The target was a MoaD/ThiS family protein from Sphingomonadales.

Target sequence: MRICFFGKMGDVIGREVEIEIPASTATVAGLRRLLAEHFPAAAGALGEARLRACIADAMVNDSHSIAGVERVEFFPPLSGG

Starting antibody Fv, numbered sequentially along each chain: VH: QVQLQESGPGLVKPSETLSLTCTVSGFSINNQNWHWVRQAPGKGLEWLGVIDPDEDTLYNTPFTSRLTISVDTSKNQFSLKLSSVTAADTAVYYCARLGRITESHWGQGTLVTVSS VL: EIVLTQSPDFQSVTPKEKVTITCRASQSIESYLHWYQQKPDQSPKLLIKHGSTLLSGIPSRFSGSGSGTDFTLTINSLEAEDAATYYCQQAFDFPYTFGQGTKLEIK

Co-folded model of the target and the binder:
Amino acid sequence: MRICFFGKMGDVIGREVEIEIPASTATVAGLRRLLAEHFPAAAGALGEARLRACIADAMVNDSHSIAGVERVEFFPPLSGG
Amino acid sequence: QVQLQESGPGLVKPSETLSLTCTVSGFSINNQNWHWVRQAPGKGLEWLGVIDPDEDTLYNTPFTSRLTISVDTSKNQFSLKLSSVTAADTAVYYCARLGRITESHWGQGTLVTVSS
Amino acid sequence: EIVLTQSPDFQSVTPKEKVTITCRASQSIESYLHWYQQKPDQSPKLLIKHGSTLLSGIPSRFSGSGSGTDFTLTINSLEAEDAATYYCQQAFDFPYTFGQGTKLEIK
């Protein structure tokens, strides 16, 4: 799975990473936890609801399935410009 | 299936407010970013701003003091207001869904003329 | 603001010839570049999304390439209906920006 980080989060983790997703990681919430394990310095920011997950240009909730998903993007709030 | 349609007055007097509405059909407005773009006659495309699912907005720098974008989820519509218009605001105005990695959808455009 | 500079501004082209249009970004936009075709009195029509992905229903003579700062739209065998203005657009960061346009005419 390709994961992209926009805004200041990209400075901490990098703009784009490729990570193999275990079958036990079924949701965006699970993905945030997996990413926090891979990038411990970003764990606090990854858990914040204000860091929004998008799949195919649609904003998604943490309960959203990632089965078969090839790309997830994370965005800061617009007001932070 | 996804259709965007601009509506509003085609003629606006200088110093007044330009007001347009985009009606979205075939798609829910709730989880997407919605954009306004304009094109002056014979000129290029100019991005005006965006509204996101939380109703947060970001406007292109020249428009930050004059532009308001809003959404009415009950009507599946989003709107543009541009205050204190001059002849320089004469353009075709497009509402759009501009994908980062998916396809884009555009309204057919509506010409707004600013004239006395 | 990310400035997109297209080249050329205008080109008159014989049918069946290969046409190349370039778009240069003022900073890396990775692959977040889109190509549009616009005919008079029409909305922009997306041809290629995300650098190189051809949209359904667009003829295979159109292709896109590049990443980072340098992008190319290619029409391998120009047809009369390809006479239009072409725009690149970046979706990397707000404000979204467009190139100034490239007008293609048929000789």

All structures and outcomes described here were predicted by computation, and none was checked by experiment.

The first step, heavy-chain R100N in CDR-H3, gave a much poorer predicted binder than the starting design. Arg100 had rested against target Phe75 and hydrogen-bonded through its backbone to target Asp57. The variant could not be placed reliably on the target. Since asparagine offers the same backbone, the reach or charge of arginine probably mattered.

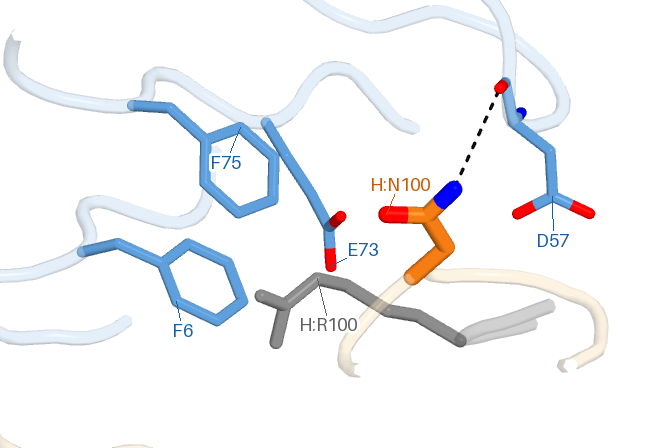
Heavy-chain R100N, with the old side chain in gray, the new one in orange, and target Phe6, Asp57, Glu73 and Phe75 in blue. Throughout, dashed lines are the polar contacts of just the one model drawn; the text counts only contacts that most of the models share.

Heavy-chain D52F, R100Y and T102L together made a far poorer predicted binder. Asp52 in CDR-H2 had formed a salt bridge with target Arg52, and Thr102 had hydrogen-bonded to target Asp57. No dependable complex emerged with the bulky, uncharged replacements, so the damage could not be assigned. The starting design remained the incumbent.

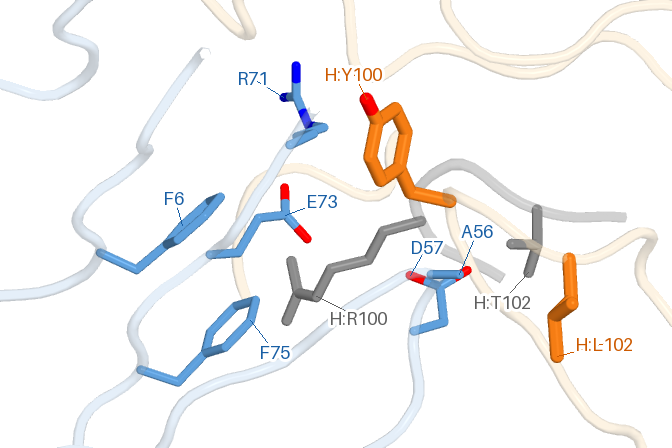
Heavy-chain R100Y and T102L laid onto the earlier pose, with target Ala56, Asp57, Glu73 and Phe75.

With heavy-chain P53R and light-chain Y32T, the predicted binder was much poorer. Pro53 had lain against target Met59, while Tyr32 in CDR-L1 had touched target Phe6 and hydrogen-bonded to target Arg71 and Glu73. Threonine probably could not span those partners, though the variant's position was too uncertain to tell.

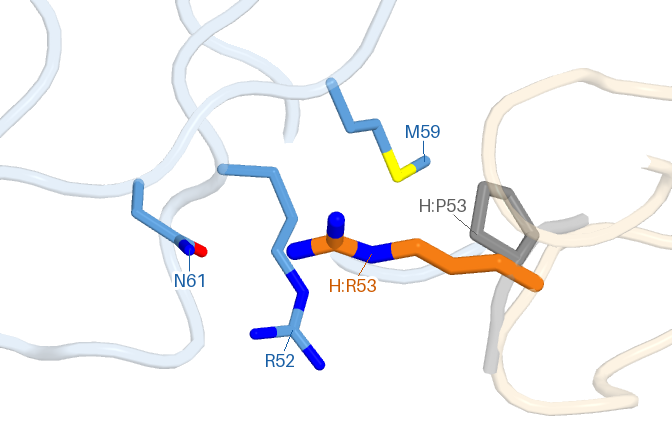
Heavy-chain P53R near target Arg52, Met59 and Asn61.

Pairing heavy-chain N33F with light-chain Y96F produced a better predicted binder. Asn33 in CDR-H1 had made no lasting contact, whereas Phe33 settled against target Cys54 and Met59, whose nonpolar, sulfur-containing side chains suit an aromatic ring. Light-chain position 96 had no persistent contact before or after. Phe33 was thus the likelier contributor, though it was not tested alone. Both changes entered the incumbent.

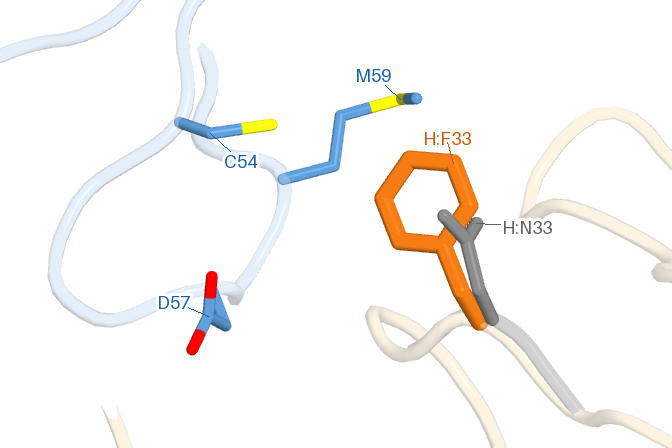
Heavy-chain N33F with target Cys54, Asp57 and Met59.

The next step combined heavy-chain F33D, I101R and T102S and yielded a far poorer predicted binder. Asp33 only grazed target Met59, putting a charge where the ring had covered a nonpolar patch. Arg101 formed a salt bridge with target Glu73, but heavy-chain positions 100 to 102 all lost their hydrogen bonds to target Asp57. The new ion pair apparently could not offset these losses.

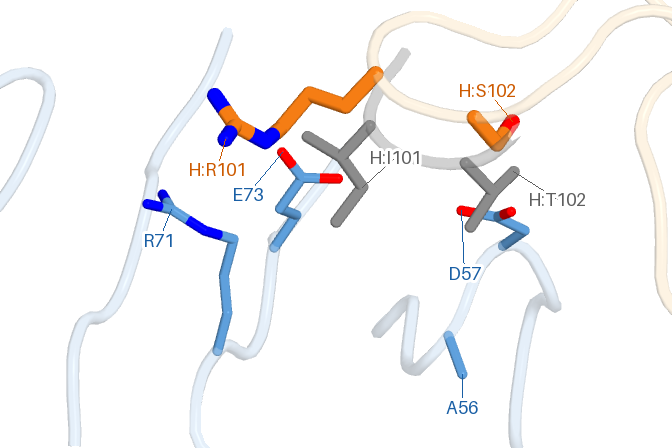
Heavy-chain I101R and T102S among target Ala56, Asp57, Arg71 and Glu73.

Heavy-chain P53N with T57V was a poorer predicted binder than the incumbent. Asn53 kept little of proline's contact with target Met59, and Val57 merely skimmed target Leu78 and Ser79. Other heavy-chain residues gained contact with target Met59 and Leu78, so the cost may have lain partly in losing proline's restraint on CDR-H2.

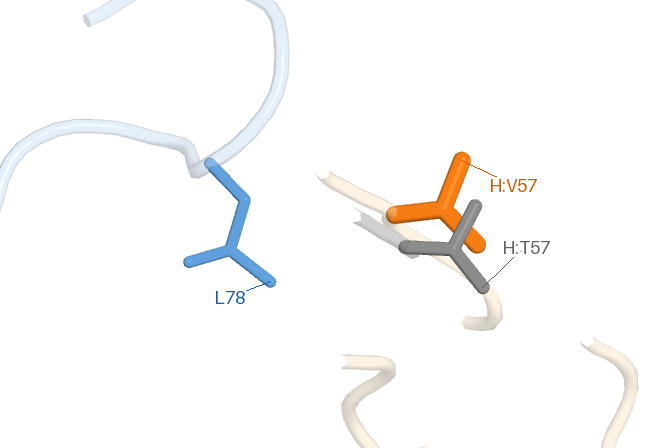
Heavy-chain T57V beside target Leu78.

Heavy-chain D54Y, G99A and I101R led to a better predicted binder. Tyr54 exchanged a salt bridge with target Arg52 for close contact with both Arg52 and Met59, and Ala99 met target Asp57 more fully than glycine had. Arg101 kept the backbone bond to Asp57, although it lay against the like-charged target Arg71, which lost its hydrogen bond to light-chain Tyr32. Closer packing may have outweighed those costs. All three changes were carried forward.

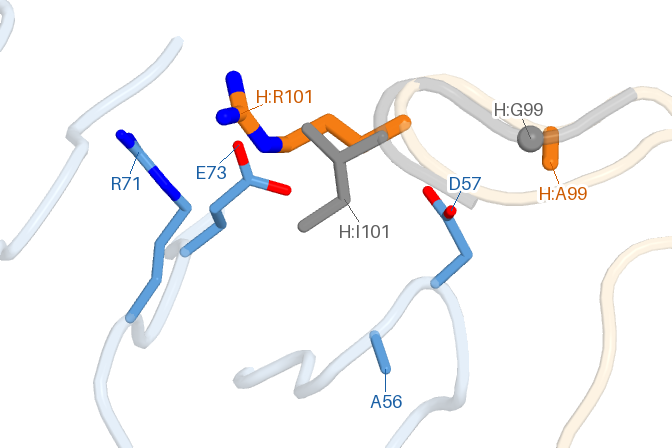
Heavy-chain I101R and G99A with target Ala56, Asp57, Arg71 and Glu73.

The heavy-chain reversion R101I, together with light-chain E30D, left a poorer predicted binder. Ile101 removed the like-charge pairing with target Arg71, and light-chain Tyr32 regained its bond there. However, Asp30 lost the salt bridge that the longer glutamate had made with target Arg15 and sat near the acidic target Glu16. That offered a plausible explanation, though the reversion may also have contributed.

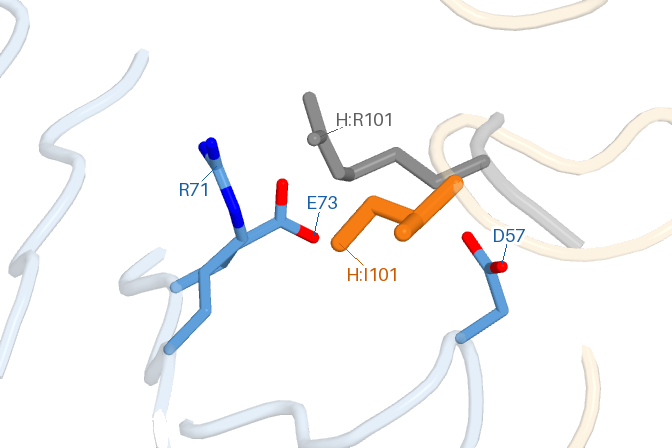
Heavy-chain R101I near target Asp57, Arg71 and Glu73.

After heavy-chain F33K and A99H, the design was a much poorer predicted binder. Lys33 lost the contact with target Cys54 and only brushed Met59 and Phe75. His99 still touched target Asp57, but the backbone bonds to that residue from heavy-chain Arg100 and Arg101 disappeared, suggesting that histidine was too large for this part of CDR-H3.

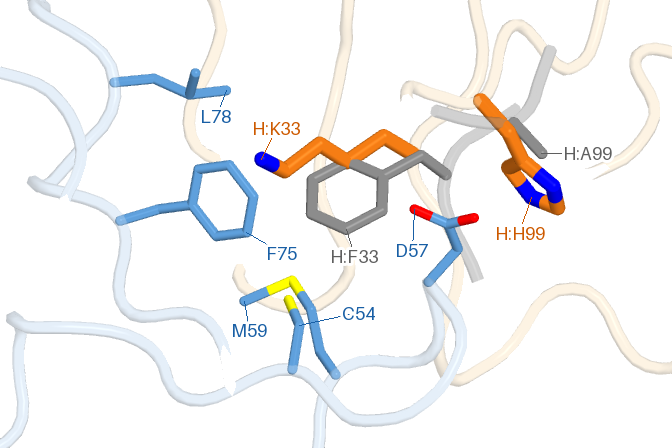
Heavy-chain F33K and A99H with target Cys54, Asp57, Met59 and Phe75.

A step carrying heavy-chain D56E, L58Y and R97H returned a poorer predicted binder. Glu56 kept the salt bridge to target Arg52, added one to Arg50 and bonded to the backbone of Leu78, while Tyr58 stayed peripheral. His97 lost arginine's faint contact with target Ala56 and Asp57, and heavy-chain Phe33 came away from target Met59. These mixed gains and losses did not clearly explain the result.

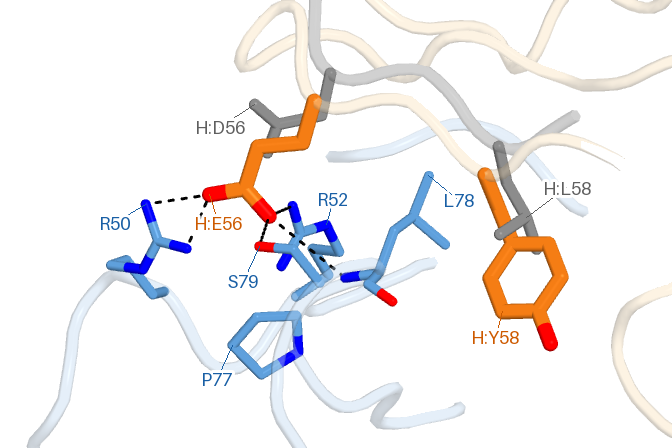
Heavy-chain D56E and L58Y near target Arg50, Arg52 and Leu78.

Heavy-chain Q32M and F33K made the predicted binder far poorer. Met32 rested on target Ala58 just as glutamine had, whereas Lys33 again failed to cover target Cys54 and Met59. With no accompanying loss of CDR-H3 bonds, this pointed more directly to a need for a nonpolar side chain at heavy-chain position 33.

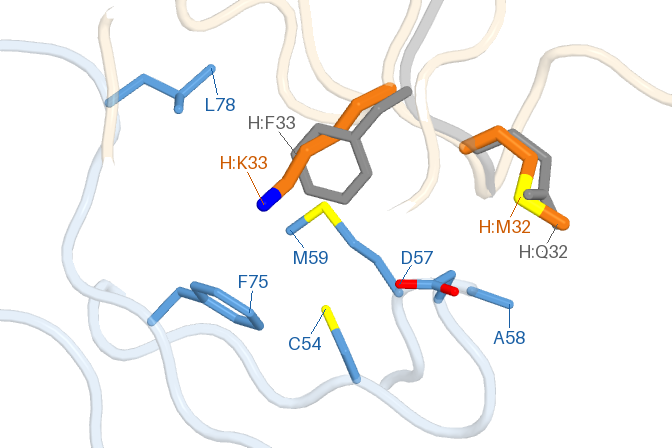
Heavy-chain F33K and Q32M with target Cys54, Ala58, Met59 and Phe75.

Combining heavy-chain Y54D, E55G and R101I gave a poorer predicted binder. Asp54 recovered its salt bridge with target Arg52 but gave up the ring's contacts, and position 55 stayed off the interface. Ile101 and heavy-chain Arg100 both reached target Glu73. Meanwhile, heavy-chain Asp56 lost its bridge to target Arg52, and light-chain Glu30 and Tyr32 lost their respective holds on target Arg15 and Phe6, suggesting a wider shift in fit.

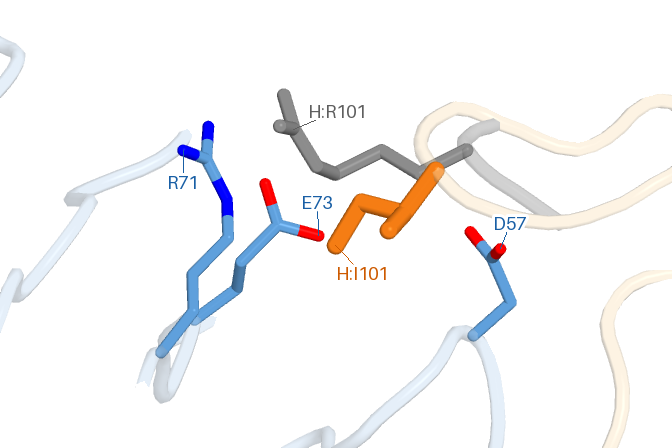
Heavy-chain R101I alongside target Asp57, Arg71 and Glu73.

Heavy-chain A99H with light-chain Y32R and F94K resulted in a much poorer predicted binder. Ala99 had fitted against target Asp57, Tyr32 against target Phe6, and Phe94 against target Leu78. The model found no trustworthy arrangement for the variant. Crowding in CDR-H3 and replacing aromatic rings with charges were both plausible causes.

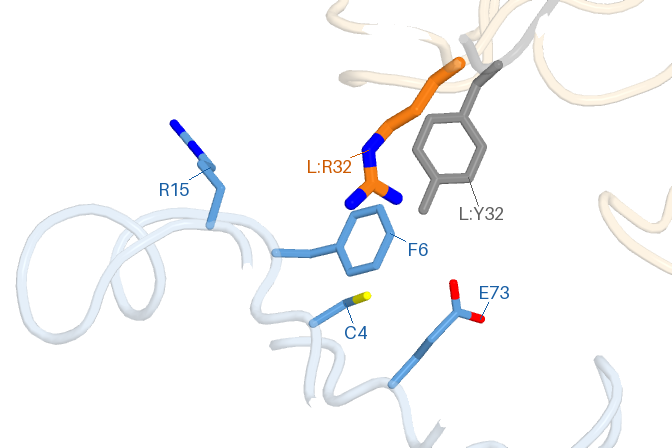
Light-chain Y32R among target Cys4, Phe6, Arg15 and Glu73.

On its own, heavy-chain D56M produced a poorer predicted binder. Methionine preserved the contact with target Leu78 but could not replace aspartate's salt bridge to target Arg52. Because the change stood alone, it suggested that negative charge was useful here.

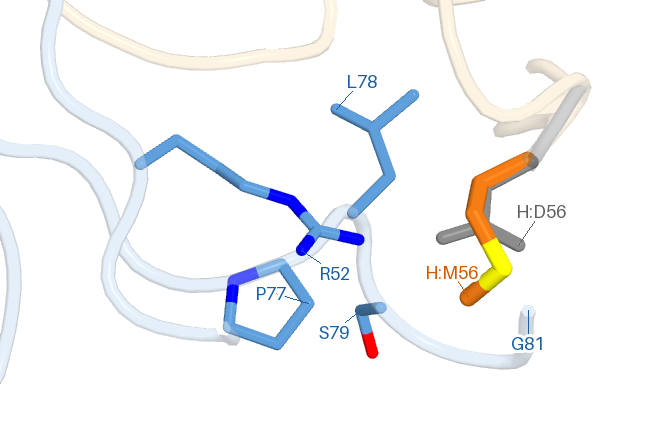
Heavy-chain D56M with target Arg52, Pro77, Leu78 and Ser79.

The variant with heavy-chain N31Y, D52M and R97Y was a far poorer predicted binder. Tyr31 kept its backbone bond to target Met59 and also leaned on it, Met52 added contact with target Arg52, and Tyr97 remained marginal. Elsewhere, heavy-chain Phe33 left target Met59, heavy-chain Tyr54 left target Arg52, and light-chain Glu30 lost its salt bridge. The new side chains may have displaced better-fitting neighbours, despite some added polar contacts.

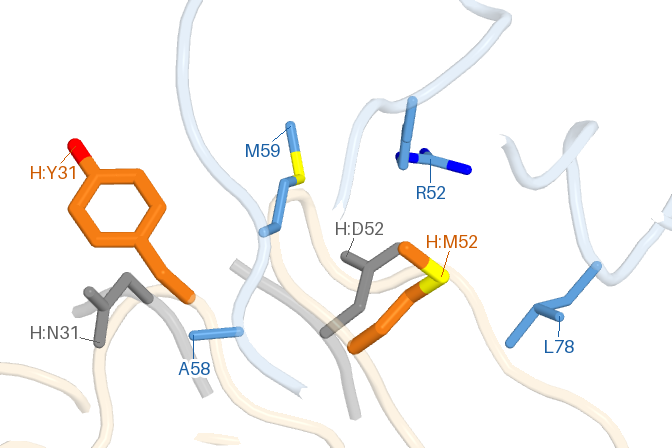
Heavy-chain D52M and N31Y near target Arg52, Ala58, Met59 and Leu78.

Light-chain F94Y in CDR-L3 gave a better predicted binder and joined the incumbent. Tyrosine lay against target Leu78 as phenylalanine had. Its hydroxyl made no identified bond to the target, so the contacts left the gain unexplained.

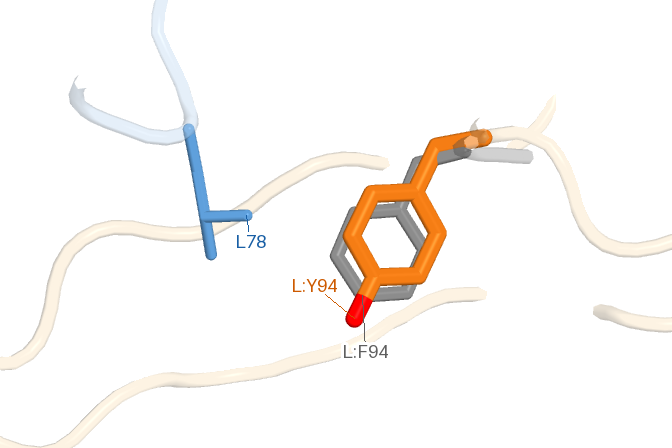
Light-chain F94Y beside target Leu78.

The best design overall carried heavy-chain N33F, D54Y, G99A and I101R with light-chain F94Y and Y96F. It was a far better predicted binder than the start, and its interface was modelled with confidence.

Final sequence: VH: QVQLQESGPGLVKPSETLSLTCTVSGFSINNQFWHWVRQAPGKGLEWLGVIDPYEDTLYNTPFTSRLTISVDTSKNQFSLKLSSVTAADTAVYYCARLARRTESHWGQGTLVTVSS VL: EIVLTQSPDFQSVTPKEKVTITCRASQSIESYLHWYQQKPDQSPKLLIKHGSTLLSGIPSRFSGSGSGTDFTLTINSLEAEDAATYYCQQAFDYPFTFGQGTKLEIK

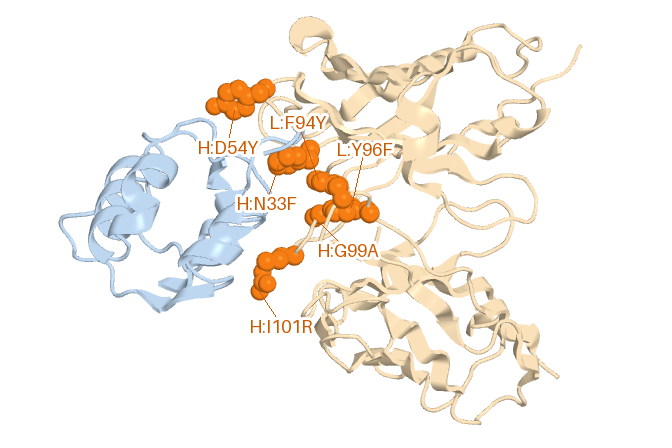
The whole final complex, with the target in pale blue, the binder in pale orange, and side chains that differ from the start as orange spheres.

The predictions favored ring-shaped side chains over the target's nonpolar surface: heavy-chain Phe33 on Cys54 and Met59, heavy-chain Pro53 and Tyr54 on Met59, light-chain Tyr32 on Phe6, and light-chain Tyr94 on Leu78. Around target Asp57, they favored a heavy-chain loop with a small Ala99, intact backbone hydrogen bonds from positions 100 to 102, and the hydroxyl of Thr102. In that loop, the long Arg100 reached target Phe75, and Arg101 was accommodated beside target Arg71. Acidic side chains suited heavy-chain position 56, facing target Arg52, and light-chain position 30, where glutamate reached target Arg15.

The predictions went against charges at heavy-chain position 33 or light-chain positions 32 and 94, bulky residues at heavy-chain positions 52 and 99, and the loss of heavy-chain Arg100 or Asp56. Only the preferences at heavy-chain positions 56 and 100 and light-chain position 94 rested on single changes, and the rest were inferred from combinations. Across the steps, extra salt bridges did not appear to compensate for disturbing the aromatic contacts or the hydrogen bonds to target Asp57.